# Substitutions in a minibinder against a DUF4404 protein

The target is a DUF4404 domain-containing protein from Chlorobiaceae.

Target sequence: MEKQRLRELLKQLHQELEQTNTVDESTGEVLADLKEDINRLVQEETTIEDEQEGLTERLNDAVGHFEEDHPKLSMVMQHVLDSLARMGF

Starting binder: SPLERRLSRLLDDLESAIQQLASARKEFERAQGGDPEGERRAQRKIRMALLKIAITLAMIGITLAAMNQ

Every structure and outcome here is a computed view of the interface, not a laboratory measurement.

## Round 1: Ile62Tyr

Versus the starting design, Ile62Tyr is predicted to bind about equally well. Ile62, on binder helix 2, rests against target Leu84 and Phe89, whereas the tyrosine reaches target Leu81. Binder Met59 and Arg6 pick up the abandoned partners, which may explain the even trade. We keep the starting design.

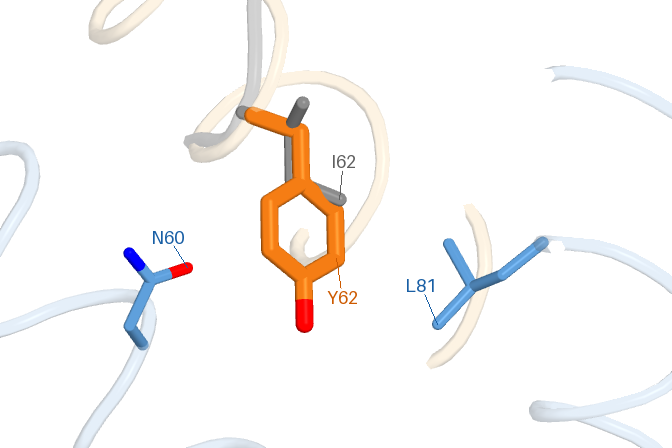
Ile62Tyr, with the old side chain gray, the new one orange, and target Asn60 and Leu81 blue. Here and below, any dashes link polar atoms that lie close in one sampled model; the text counts only contacts that most of the models share.

## Round 2: Leu50Glu

With Leu50Glu, predicted binding comes out far weaker than for the running best. Leu50, on binder helix 2, lies against target Leu31. The variant cannot be placed reliably, so its contacts are unknown, but burying a carboxylate against a leucine is probably costly.

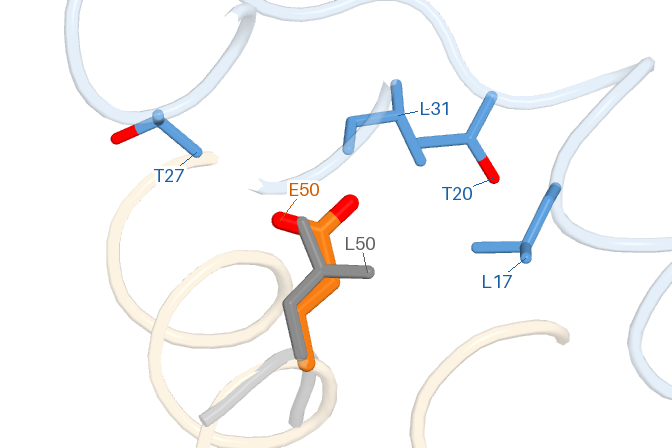
Leu50Glu overlaid on the earlier pose, with target Leu17, Thr20, Thr27 and Leu31.

## Round 3: Ile18Met/Ile53Phe

For Ile18Met/Ile53Phe, the prediction is much worse binding. Binder Ile18, on helix 1, and Ile53, on helix 2, converge on target Leu13, with Ile18 also touching target Leu9. The variant's position is uncertain. Longer or bulkier side chains may crowd this patch, but we cannot separate their effects.

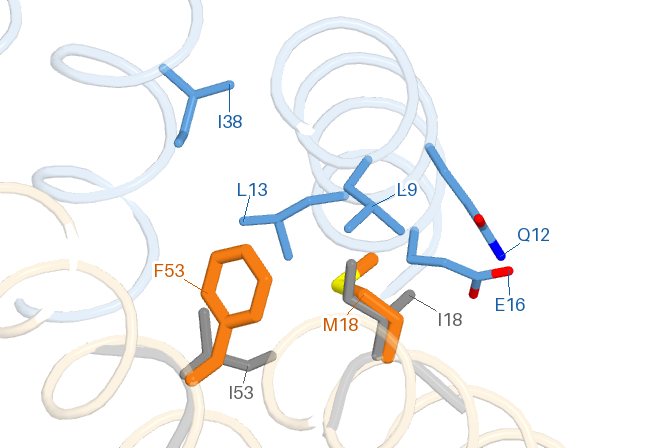
Ile18Met/Ile53Phe overlaid on the earlier pose, near target Leu9, Leu13 and Ile38.

## Round 4: Ala58Ile

Against the running best, Ala58Ile is expected to bind about as well. The alanine on binder helix 2 touches target Leu55 and Leu59, and the isoleucine keeps only Leu59. The extra bulk seems tolerated without paying off, so it is not adopted here.

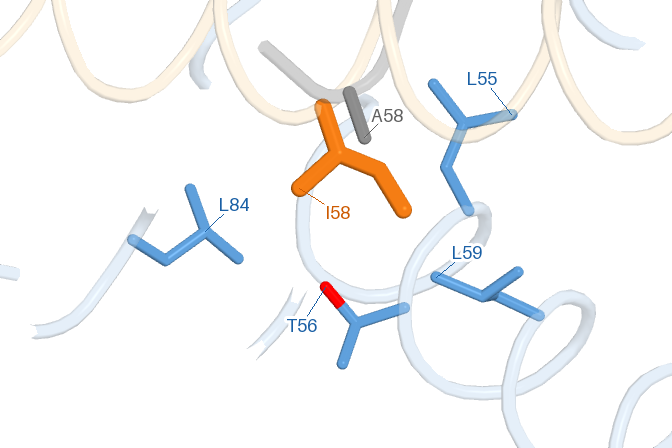
Ala58Ile among target Leu55, Thr56, Leu59 and Leu84.

## Round 5: Gln43Glu

With Gln43Glu, modelled binding comes out stronger. Gln43, on binder helix 2, only grazes target Val23. The glutamate settles against target Thr22, Val23, Asp24 and Thr27, and hydrogen-bonds to the loop backbone at Val23 and Asp24. Binder Phe28 also gains target Thr22.

A carboxylate is a good acceptor for backbone amides, which plausibly outweighs repulsion from the nearby Asp24 side chain. This becomes the running best.

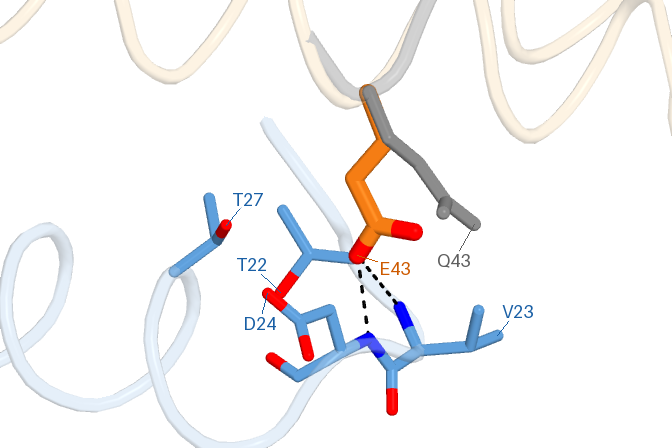
Gln43Glu beside target Thr22, Val23, Asp24 and Thr27.

## Round 6: Ile46Pro

The forecast for Ile46Pro is much worse binding. Binder Ile46 sits against target Thr20 and Thr22, while proline scarcely reaches Thr22. The binder shifts, and its Glu43 loses the hydrogen bonds to the loop. Proline has no amide hydrogen and probably distorts helix 2 just a turn from that anchor.

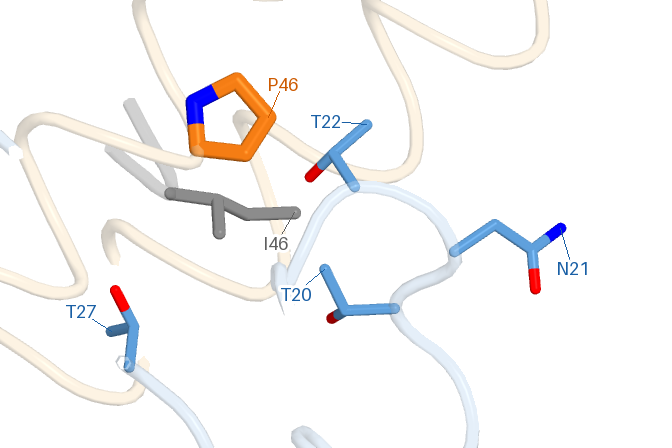
Ile46Pro with target Thr20, Asn21, Thr22 and Thr27.

## Round 7: Arg25Gln/Gly61His

Versus the running best, Arg25Gln/Gly61His is predicted to bind far worse. Arg25, on binder helix 1, forms a salt bridge with target Glu16 and a hydrogen bond to Gln19. Glutamine trades these for a hydrogen bond to the backbone of target Asn21.

On helix 2, where glycine made little contact, His61 engages target Ile48, Glu51 and Gln52, and the binder moves. The lost charge, the added bulk or both could be responsible.

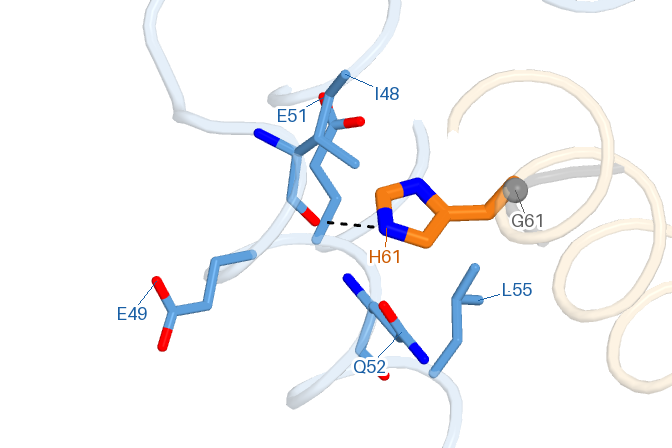
Gly61His near target Ile48, Glu51 and Gln52.

## Round 8: Ala54Ile

With Ala54Ile, computed binding is stronger than for the running best. Ala54, on binder helix 2, touches target Phe66, whereas isoleucine reaches target Leu34, Arg58 and Leu59. The branched side chain probably fills hydrophobic space that a methyl group leaves open. Binder Asn68 also gains a hydrogen bond to target Glu49. We carry Ala54Ile forward with Gln43Glu.

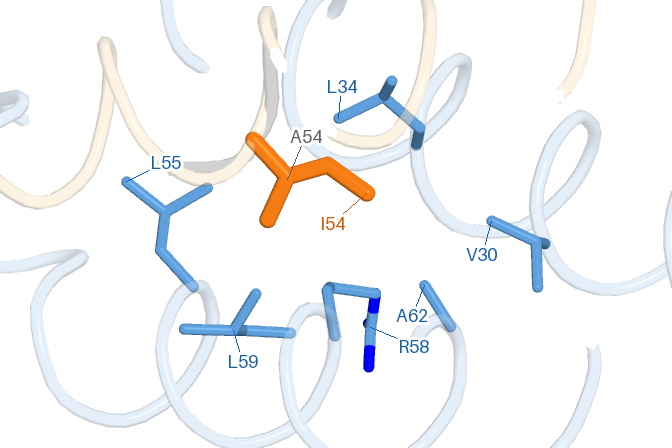
Ala54Ile among target Leu34, Arg58 and Leu59.

## Round 9: Leu51Met

For Leu51Met, the expectation is worse binding. Leu51, on binder helix 2, nestles against target Ala62, Phe66 and Met77, while methionine finds Leu73 instead. The binder repositions, and its Arg47 loses target Phe66 and a salt bridge to Asp69. Both side chains are hydrophobic, so leucine's shape appears to matter.

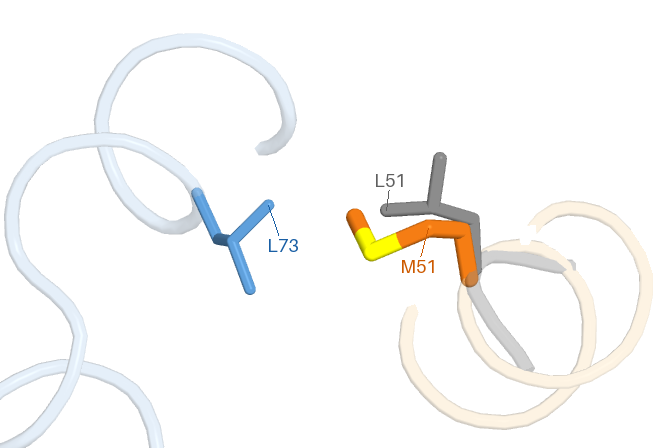
Leu51Met beside target Leu73.

## Round 10: Ser8Arg

Compared with the running best, Ser8Arg is predicted to bind worse. Ser8, on binder helix 1, only brushes target Glu2 and Arg5, and the arginine makes a salt bridge with Glu2. That looks favorable, so the contacts do not explain the decline.

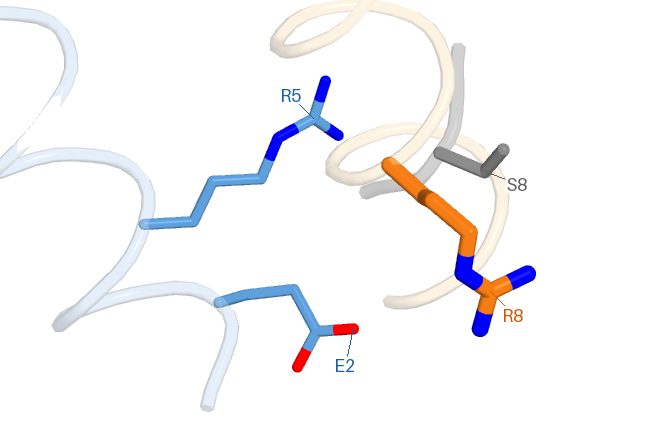
Ser8Arg with target Glu2 and Arg5.

## Round 11: Leu64Lys

With Leu64Lys, predicted binding comes out about level with the running best. Leu64, near the end of binder helix 2, touches target Glu49. Lysine adds target Leu6 and Ile48 but forms no salt bridge, so its aliphatic stem may simply stand in for leucine. It is not carried forward.

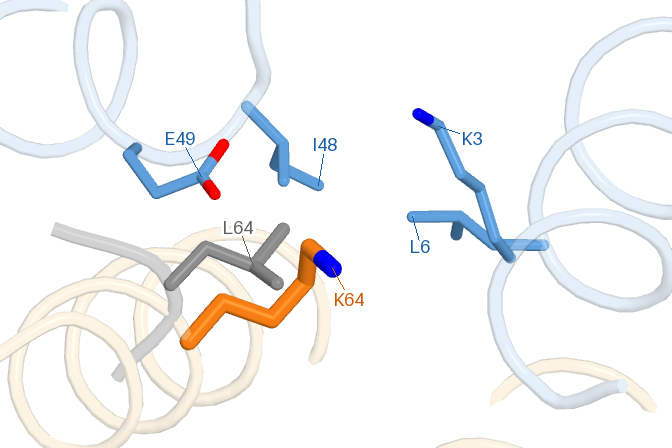
Leu64Lys near target Lys3, Leu6, Ile48 and Glu49.

## Round 12: Glu43Lys

The prediction for Glu43Lys is much worse binding. Lysine keeps contact with target Val23 but gives up the glutamate's backbone hydrogen bonds, and binder Phe28 loses target Asn21 and Thr22. A positive charge might look attractive beside target Asp24, yet this loop seems to need a hydrogen-bond acceptor more.

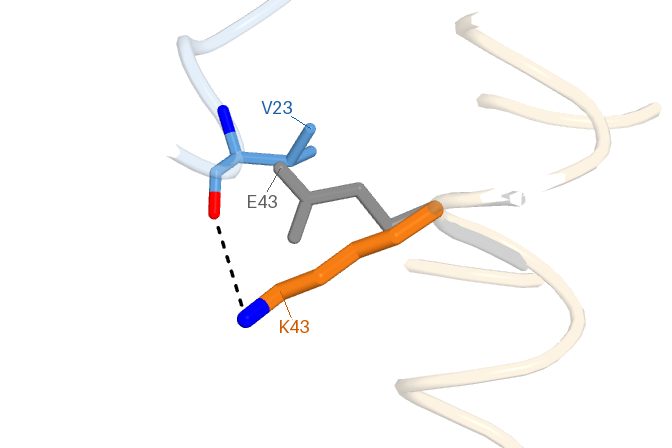
Glu43Lys beside target Val23.

## Round 13: Arg6Lys/Gly61Ile

Versus the running best, Arg6Lys/Gly61Ile is expected to bind worse. Neither residue at position 6 of binder helix 1 touches the target consistently. Binder Gly61 makes a backbone hydrogen bond to target Gln52, which isoleucine exchanges for packing against target Leu34, Ile38, Leu41 and Leu55.

Meanwhile, binder Glu43 and Leu51 lose some packing. Bulk at 61 may disturb the fit farther along the helix, although its effect is not isolated.

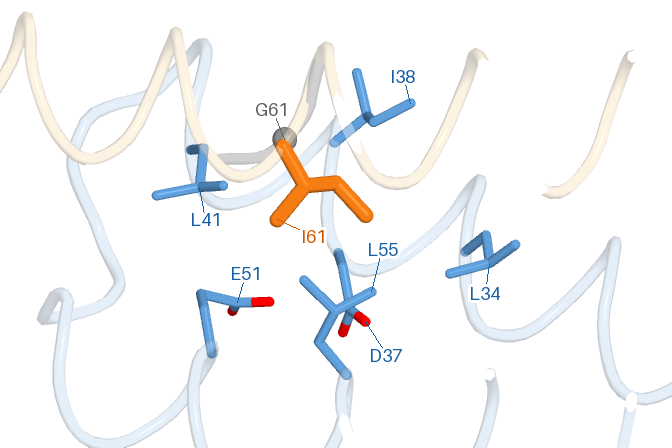
Gly61Ile among target Leu34, Ile38, Leu41 and Leu55.

## Round 14: Ala58Ile/Gly61Ile

With Ala58Ile/Gly61Ile, modelled binding comes out far weaker. Binder position 58 goes from skimming target Leu55 to meeting Leu59 and Leu84. Binder Ile61 lies against target Gln52 and Leu55 without glycine's hydrogen bond. On helix 1, Leu21 loses target Glu16, and Phe28 loses target Asn21 and Thr22. Enlarging neighboring turns together may wedge the binder away.

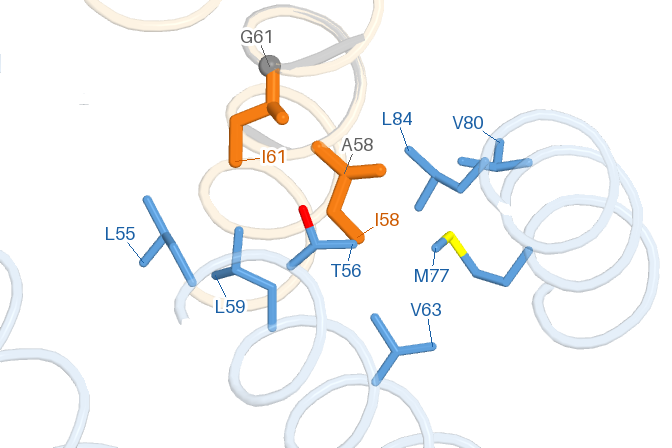
Ala58Ile/Gly61Ile with target Leu55, Leu59 and Leu84.

## Round 15: Ala58Ile/Leu64Val

For Ala58Ile/Leu64Val, the prediction is better binding. Where alanine hardly reached target Leu55, binder Ile58 meets Leu55 and Leu59 and makes a backbone hydrogen bond to target Gln52. Binder Val64 keeps target Glu49 and adds Ile48, and binder Arg6 gains target Met87.

The smaller valine may let the isoleucine seat well. However, Ala58Ile alone was neutral in an earlier background and Leu64Val is untested alone, so the credit belongs to the pair. Both join the running best.

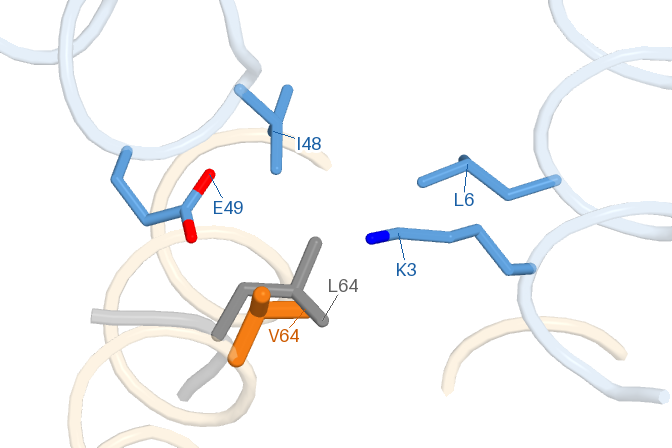
Leu64Val near target Lys3, Leu6, Ile48 and Glu49.

## Round 16: Lys52His

Against the running best, Lys52His is computed to bind worse. Neither side chain makes lasting contact with the target, so the interface offers no explanation. Histidine's lower helix propensity could destabilize binder helix 2.

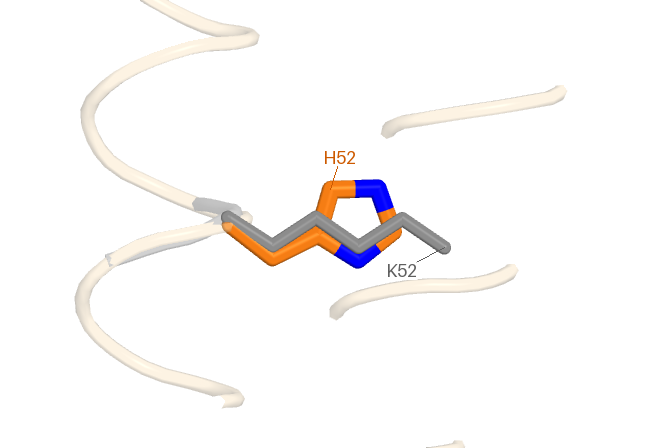
Lys52His, with no target residue close enough to draw.

## Round 17: Leu11Pro

With Leu11Pro, predicted binding comes out far weaker than for the running best. Binder Leu11 fits among target Glu2, Arg5, Leu6 and Leu9, and proline retains only Arg5. Binder Arg6 and Leu7 also lose contacts, consistent with proline disturbing helix 1 as well as removing a hydrophobic anchor.

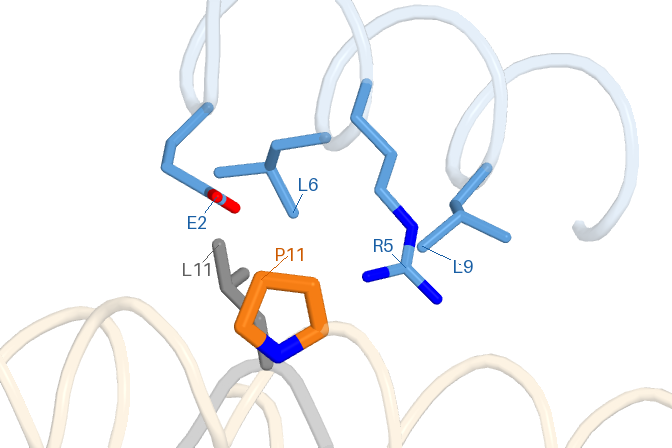
Leu11Pro with target Glu2, Arg5, Leu6 and Leu9.

## The final design: Gln43Glu/Ala54Ile/Ala58Ile/Leu64Val

The overall best comes from round 15. Its interface is confidently modelled, and it is predicted to bind far better than the starting design.

Final binder: SPLERRLSRLLDDLESAIQQLASARKEFERAQGGDPEGERRAERKIRMALLKIIITLIMIGITVAAMNQ

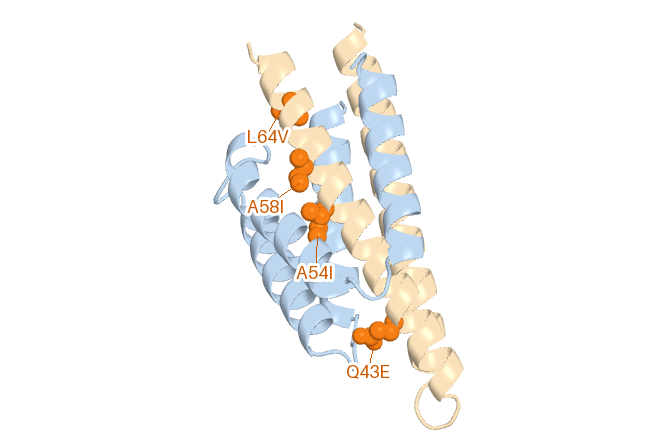
The final complex, with the target pale blue, the binder pale orange and the Gln43Glu/Ala54Ile/Ala58Ile/Leu64Val side chains as orange spheres.

## What this target wants from a binder

The predictions favor branched aliphatic side chains against the target's leucine-rich helices. Binder Leu11, Ile18 and Ile53 cover target Leu6, Leu9 and Leu13, while binder Leu50 meets target Leu31 and binder Leu51 meets target Ala62 and Phe66. Isoleucine suits binder position 54, between target Leu34 and Leu59, and also position 58 when paired with Val64.

Around this core, they favor an acceptor, binder Glu43, for the backbone of target Val23 and Asp24. The best design also retains salt bridges from binder Asp12 and Glu15 to target Arg5, binder Arg25 to target Glu16, and binder Arg47 to target Asp69.

On the binder, the predictions disfavor proline at 11 or 46, glutamate at 50, lysine at 43, methionine at 51 and the Met18/Phe53 pair, as well as Arg8 and His52 for less clear reasons. Glycine looks safest at 61, although every replacement there comes with another substitution. A new local contact is a poor guide on its own, especially when the binder loosens its hold on the target loop around Thr22.